# Shaping an antibody interface on an Hpt domain protein

The target is an Hpt domain-containing protein from Paracoccaceae, possibly represented here by a single domain. The binder is an antibody Fv, with VH and VL each numbered sequentially.

Target sequence: MGLDAFQEVVDLFFIEVEEALEALMHGPGLEAQLHFLKGAALNLGFTEFAALCQSGETMAAAGRPREVRLHLIRAAYGTARDHFLAEWEWRLAA

Starting Fv: VH: QVQLKESGPGLVAPSQSLSITCTVSGFSLTSSRVNWVRQPPGKGLEWLGMIDYDGYPYYNSALKSRLSISKDNSKSQVFLKMNSLHTDDTARYYCARSKKAKFDYWGQGTTLTVSS VL: DIQMTQSPASLSASVGETVTITCRASGNIIKYLAWYQQKQGKSPQLLVYYASKLGDGVPSRFSGSGSGTQYSLKINSLQPEDFGSYYCQHSDLSTSTFGGGTKLEIK

Folding the sequences together gives this model.
Amino acid sequence: MGLDAFQEVVDLFFIEVEEALEALMHGPGLEAQLHFLKGAALNLGFTEFAALCQSGETMAAAGRPREVRLHLIRAAYGTARDHFLAEWEWRLAA
Amino acid sequence: QVQLKESGPGLVAPSQSLSITCTVSGFSLTSSRVNWVRQPPGKGLEWLGMIDYDGYPYYNSALKSRLSISKDNSKSQVFLKMNSLHTDDTARYYCARSKKAKFDYWGQGTTLTVSS
Amino acid sequence: DIQMTQSPASLSASVGETVTITCRASGNIIKYLAWYQQKQGKSPQLLVYYASKLGDGVPSRFSGSGSGTQYSLKINSLQPEDFGSYYCQHSDLSTSTFGGGTKLEIK
């Protein structure tokens, strides 16, 4: 697998995670959605994103899914992603 | 048959406020995002903002202080408000549905002229 | 915020030629890049999303490519109906930015 093919796999993983983030909605499926995203966050090492997914999962499990602040979860992901991609580009250029 | 249609005042004086309505059909506002985009005469496209499924709005950072986006899910309507209009705000205003990072359906647009 | 630099600003070509339009992003956009065609007086129409996936009904003479910060739209064998303006666009979960546009004139 060449460097371009490896970058394609990384890009596809981010696209999958971001589609799952876009699909977040208040409702009966939210606990499972946040559980999935927590796993992805931990695999990426995005610890603040993972913590927000965990907190939201706990709220949804307690019958309070409408209290989960979805925009904050998406924002924490975006911040971590931007930092990760900036370091990724630096490492590839080195 | 996804459709979006913009309606607005057409002509507005400087310093007044703009209100434009996007009426949608063929999809639910709880399952898609709706974006606002404008295009001044002879110029390019400028994204203004969007409203998420749960009603949370996002804005172009340069225009955020003057913009407000909201919706009424039961009426299938999305609203754009812009305060403190200038002649530079003269443009065609579009609403567009987005899903999976693509704007796949656009309204025909409505023209706003800001003139004294 | 991501800035999109699109080039060229205008381009003239003959029917049957192949043209390429480019966009450079100010940071890695992980293929969150779409291309739109806008004919005079009409709404934009989706051509490409995720850098390389064709929209529904888009002719195969259009193709998108790129990764990281650099992306291209290629139009093979230009047809008279391809005349118009083309825009690249980055969008993510909270923002969107259009490139400055390319006006394609057919000789």

The site is mostly helical. The target presents an acidic stretch (Glu8, Asp11, Glu18, Glu19 and Glu22) interspersed with hydrophobic Phe14, Ile15 and Leu21. Alongside lie its His71, Arg74, Arg81, Leu85 and Glu89.

Each variant is made from the running best, initially the starting Fv. All structures and outcomes here are computed predictions, untested in the laboratory.

## VL position 93 and neighboring loops

The paired VL Y50F and VL L93N replacements seem to do little to predicted binding. VL Phe50 keeps the ring contact with target Ile15, but lacks the hydroxyl that hydrogen-bonds to target Glu19. VL Leu93 rests against target Leu21, Glu22 and Tyr77, whereas polar Asn93 only grazes that area. Nearby, VL Ile30 exchanges target Leu85 for Glu18. The interface appears to absorb these changes, and the starting design remains the running best.

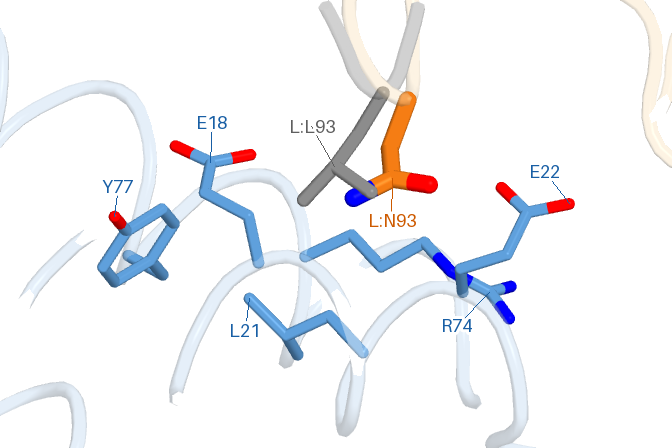
VL L93N, with the old side chain in gray, the new one in orange, and target residues including Leu21, Glu22 and Tyr77 in blue. Dashes in these pictures mark polar contacts in a single prediction; only those that persist from model to model count as bonds in the text.

For VH Y53F with VL L93I, the predicted call is much weaker binding. In the running best, VH Tyr53 lies against target Glu22 and Ala23, next to the patch covered by VL Leu93. The variant cannot be placed reliably, so its contacts are unknown. Both replacements look conservative, but one removes a hydroxyl and the other moves a branch closer to the backbone. Either or both could be responsible.

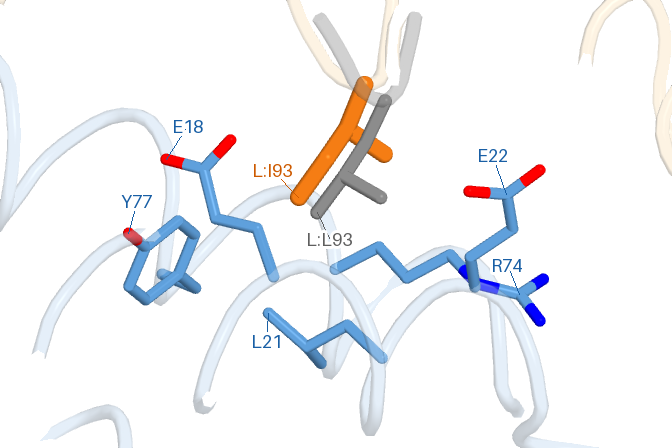
VL L93I near target Leu21, Glu22 and Tyr77.

The VH S31T variant is expected to bind the target about as well as the running best. Neither serine nor threonine holds a lasting contact here, so the added methyl group probably has little to engage. VH Tyr53 picks up a hydrogen bond to the backbone of target Leu24, without evident benefit, and the replacement is not kept.

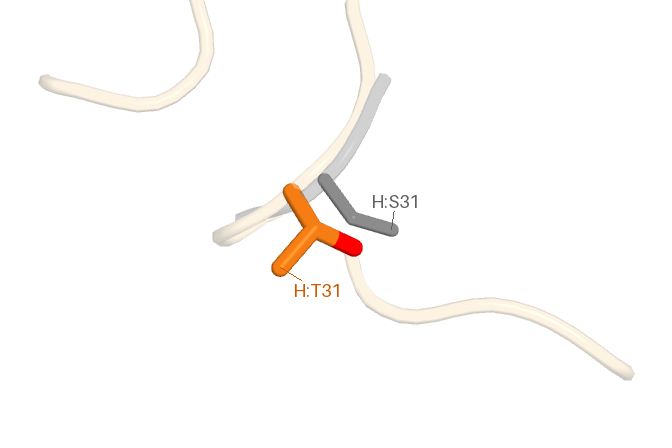
VH S31T, with no target residue close enough to be drawn.

VL L93G versus the running best in predicted binding: a large advantage to the running best. Glycine removes the side chain that covers target Leu21, Glu22 and Tyr77, and no dependable bound arrangement emerges. Lost hydrophobic contact is an incomplete explanation, since the Asn93 variant holds its ground. The loop may need a side chain of roughly the shape of leucine or asparagine, or may suffer from glycine's flexibility.

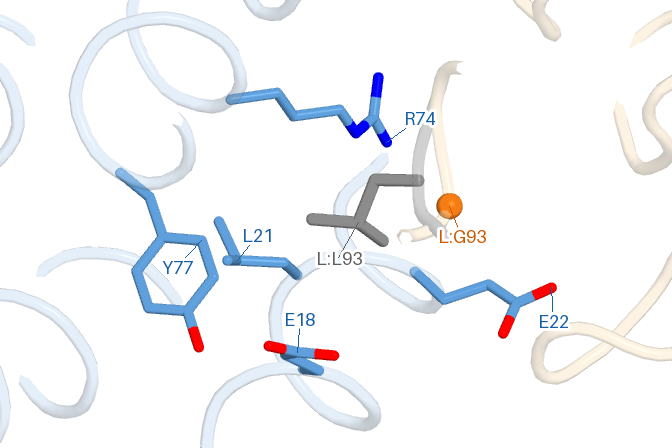
VL L93G beside target Leu21, Glu22 and Tyr77.

## Charged and polar partners across the site

Combining VL I30Q and VL D92N seems to hurt predicted binding badly. VL Ile30 sits against hydrophobic target Phe14 and Leu85, while VL Asp92 forms a salt bridge with target Arg81. Glutamine brings a polar group to the first site, and asparagine removes the charge at the second. Both are plausible costs, but they come together, and the modelled complex is too uncertain to show new contacts.

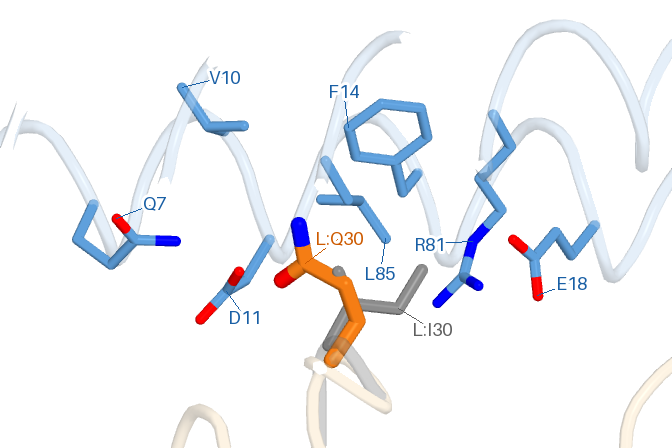
VL I30Q among target residues including Asp11, Phe14, Arg81 and Leu85.

For VH Y58N with VL Y50Q, the prediction is essentially unchanged binding. VH Tyr58 only brushes target His71 and Arg74, and Asn58 finds no stable partner. VL Gln50 keeps the hydrogen bond to target Glu19 but gives up the contact with Ile15. This mirrors VL Phe50 and suggests that either interaction can be spared while the other remains. Neither replacement is carried forward.

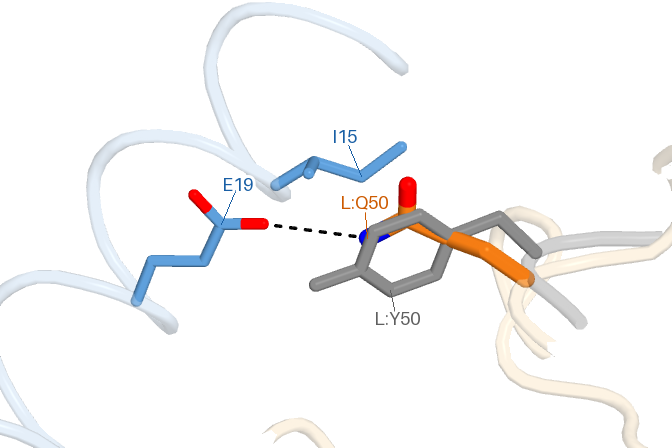
VL Y50Q with target Ile15 and Glu19.

## The VH loops near target Glu22 and Arg74

The variant carrying VH D52W and VH K99Y is predicted to bind the target better. VH Asp52 forms a salt bridge with target Arg74, whereas Trp52 lies against both Arg74 and Glu22, and VH Asp54 takes over the bridge. VH Tyr99 also settles against target Glu22, which Lys99 hardly reaches, while VL Leu93 loses contact with target Glu22 and Tyr77.

Charged side chains offer surfaces for aromatic rings, including their carbon stems and arginine's flat tip. Covering these may explain the gain, although the two contributions cannot be separated. Both replacements enter the running best.

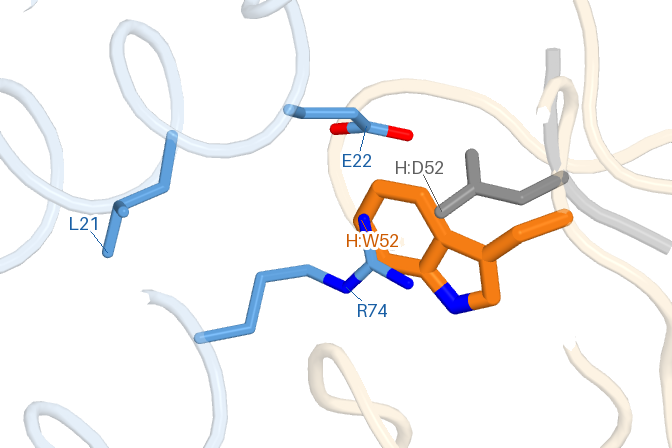
VH D52W with target Leu21, Glu22 and Arg74.

VH S31G against the new running best is a tie in predicted binding. Serine and glycine both just skim target Met25, and elsewhere the backbone of VL Asn28 loses its hydrogen bond to target Glu89. As with threonine, the result suggests that VH position 31 is peripheral. Serine stays.

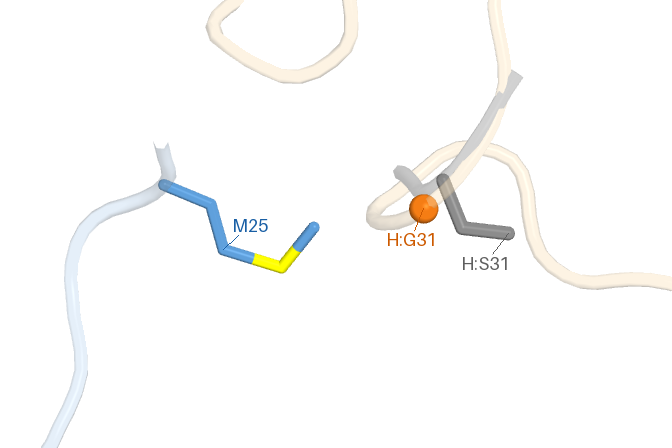
VH S31G beside target Met25.

Together, VH W52D and VH K100R appear to weaken modelled binding greatly. VH Asp52 reclaims the salt bridge to target Arg74 from VH Asp54, but the broad ring is gone, and VH Arg33 sits close to the like charge of Arg74, as in the starting design. VH Arg100 keeps the backbone hydrogen bond to target Glu22 while losing lysine's contact with Glu19. Reduced packing and charge repulsion may both contribute. The running best retains VH Trp52 and Lys100.

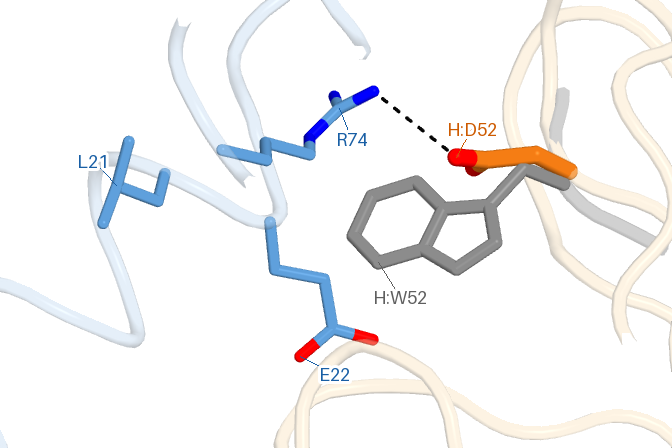
VH W52D with target Leu21, Glu22 and Arg74.

## CDR-L1 and the flanks of the site

For VL N28H, the predicted call is no real change in binding. VL Asn28 touches target Glu89 and hydrogen-bonds to it through the backbone. His28 preserves both interactions, reaches target Gln7 and Leu85, and adds a hydrogen bond to Asp11. A richer set of contacts need not mean a better design, and asparagine stays.

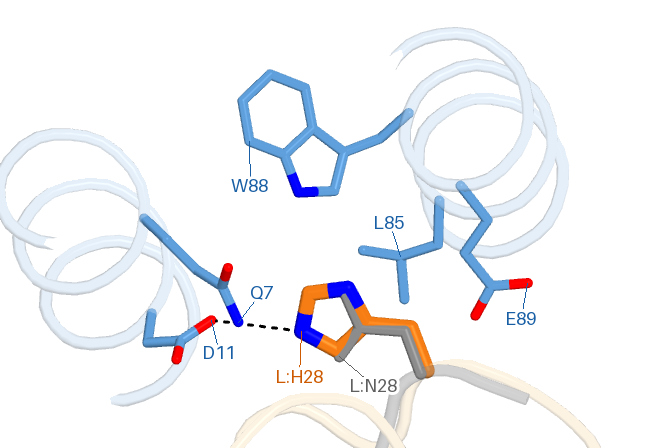
VL N28H near target Gln7, Asp11, Leu85 and Glu89.

With VL I30L and VL Y50F, the Fv is expected to bind about the same. VL Leu30 keeps isoleucine's contacts with target Asp11 and Phe14 but loses those with Arg81 and Leu85. VL Phe50 again touches target Ile15 without bonding to Glu19. Elsewhere, the salt bridge from VL Lys31 to target Glu8 disappears, while VL Asn28 gains a hydrogen bond to target Asp11. Hydrophobic cover over Phe14 and Ile15 may be enough to sustain this region. The running best is unchanged.

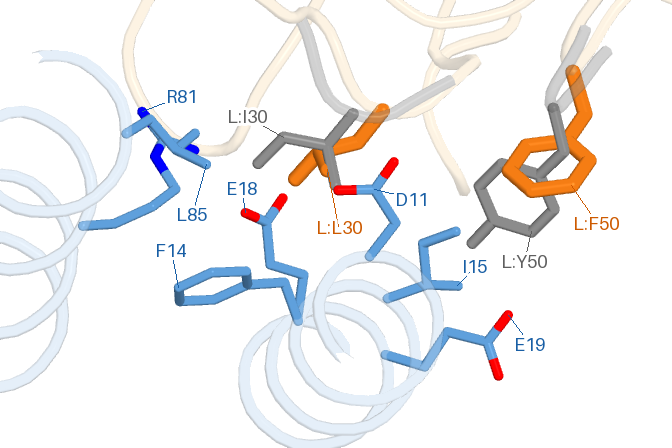
VL I30L and VL Y50F with target residues including Phe14, Ile15, Glu19 and Leu85.

VH Y56D plus VL N28S versus the running best: the predicted advantage goes to the running best. VH Asp56 trades tyrosine's contact with target His71 for a salt bridge to Arg74. VL Ser28 still touches target Glu89 but lacks the backbone hydrogen bond, and VL Ile30 loses target Arg81. Since Arg74 already pairs with VH Asp54, another acid may not repay the lost packing, though neither replacement is tested alone.

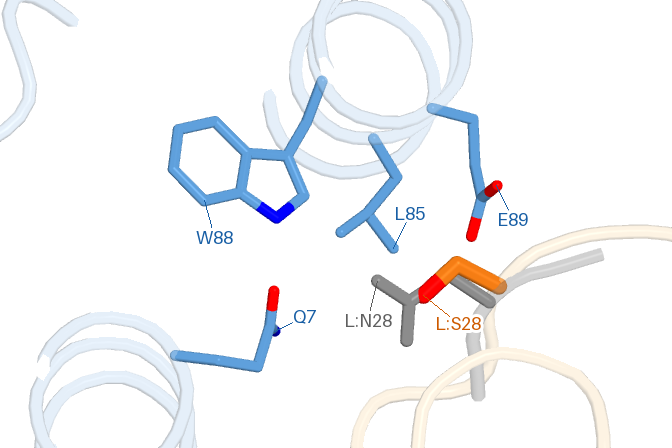
VL N28S near target Gln7, Leu85, Trp88 and Glu89.

## Around target Glu18, Glu22 and Arg74

The VH D54N and VH Y99I pair seems to reduce predicted binding sharply. Asparagine removes the charge with which VH Asp54 engages target Arg74, and isoleucine removes the VH Tyr99 ring that meets target Glu22. The variant has no trustworthy placement on the target, so contacts cannot tell us which loss matters. Both replacements are dropped.

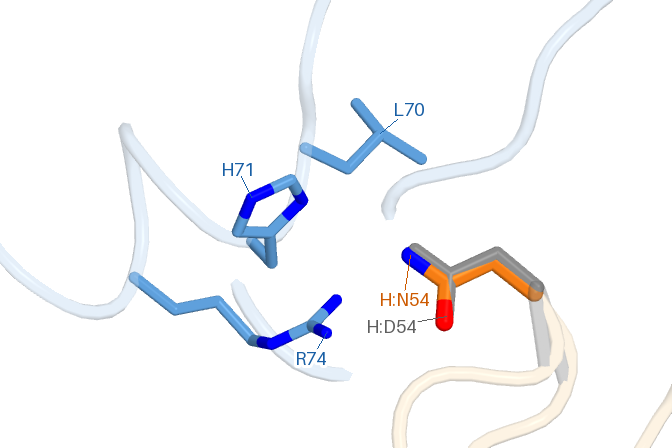
VH D54N, with the variant laid onto the earlier design's pose, near target Leu70, His71 and Arg74.

For VL Y32L, the prediction is enhanced binding. VL Tyr32 lies against target Ile15 and Glu18 and hydrogen-bonds to the latter, while the smaller Leu32 scarcely meets either. VL Leu93 gains contact with target Glu22 and Arg74, but other interactions disappear, including the salt bridge from VH Asp54 to Arg74. The contacts do not readily explain the gain; perhaps less bulk lets the Fv settle differently. VL Leu32 joins the running best.

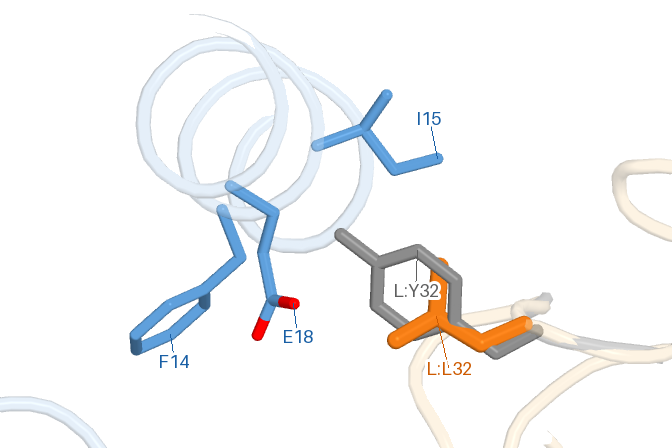
VL Y32L with target Phe14, Ile15 and Glu18.

The VH Y56V variant is computed to bind about as well as this running best. Valine maintains tyrosine's contact with target His71, suggesting that a small hydrophobic side chain can do the job of the ring. Target Arg74 loses a hydrogen bond from VH Tyr58 and its contact with VL Leu93, at no apparent cost. VH Tyr56 stays.

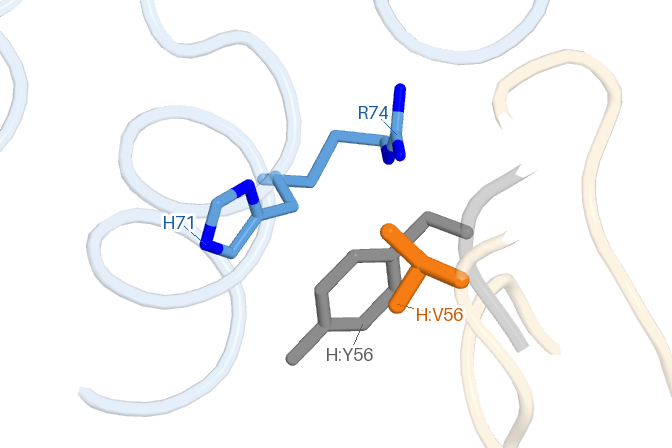
VH Y56V with target His71 and Arg74.

VH Y99T plus VH K100R against the running best is a predicted tie. VH Tyr99 now only grazes target Glu22, whereas Thr99 hydrogen-bonds to it. VH Arg100 retains lysine's contact with target Glu19 and backbone bond to Glu22, and adds a salt bridge to Glu19. These polar gains may be offset by the cost of shedding water, and neither replacement is kept. Arginine's tolerance here hints that losing VH Trp52 matters in the earlier pairing, although the backgrounds differ.

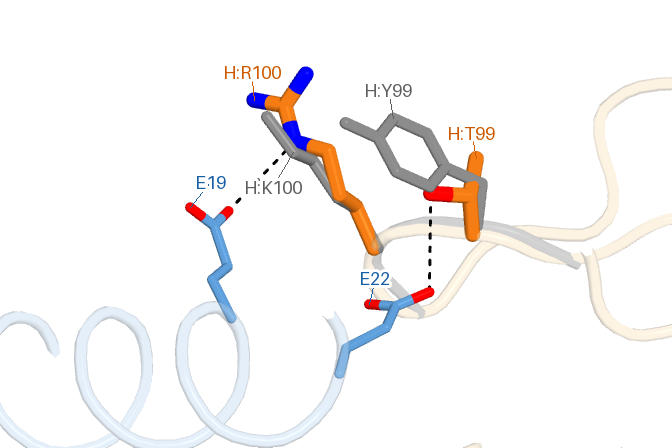
VH K100R and VH Y99T with target Glu19 and Glu22.

## The whole interface

The best design overall carries VH D52W, VH K99Y and VL Y32L. It is predicted to bind far better than the starting Fv, and its interface is modelled with confidence.

Final Fv: VH: QVQLKESGPGLVAPSQSLSITCTVSGFSLTSSRVNWVRQPPGKGLEWLGMIWYDGYPYYNSALKSRLSISKDNSKSQVFLKMNSLHTDDTARYYCARSYKAKFDYWGQGTTLTVSS VL: DIQMTQSPASLSASVGETVTITCRASGNIIKLLAWYQQKQGKSPQLLVYYASKLGDGVPSRFSGSGSGTQYSLKINSLQPEDFGSYYCQHSDLSTSTFGGGTKLEIK

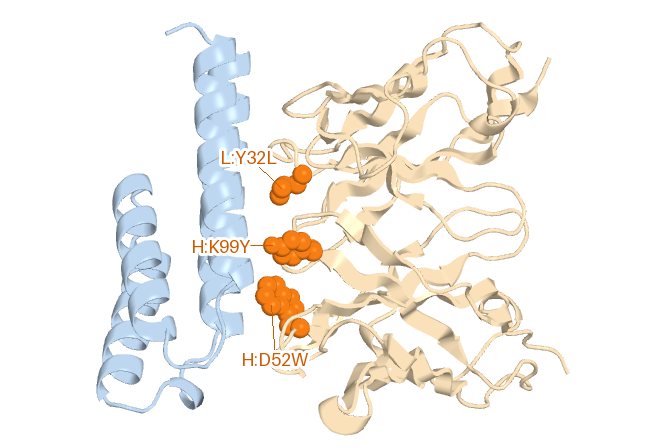
The final complex, with the target in pale blue, the binder in pale orange, and side chains that differ from the start as orange spheres.

The predictions favor a binder that combines packing with complementary charges. In VH, they favor aromatic Trp52 across target Glu22 and Arg74, although its benefit is seen only together with Tyr99. Around it, VH Arg33 pairs with target Glu22, VH Tyr58 bonds to target Arg74, and a long basic side chain at VH position 100 meets target Glu19. Tyrosine or valine at VH position 56 covers target His71.

In VL, they favor leucine over tyrosine at position 32, an aliphatic side chain at position 30 against target Phe14, and Leu93 beside target Leu21. VL Lys31 complements target Glu8 and Asp11, while VL Asp92 complements target Arg81. VH position 31 and VL position 50 appear tolerant of the replacements tried.

The clearest thing to avoid is glycine at VL position 93. Paired replacements also counsel caution about isoleucine there, a polar residue at VL position 30, an acid at VH position 52 or 56, and neutralizing VL Asp92 or VH Asp54. On this target, an extra hydrogen bond or salt bridge is by itself a poor guide to predicted binding.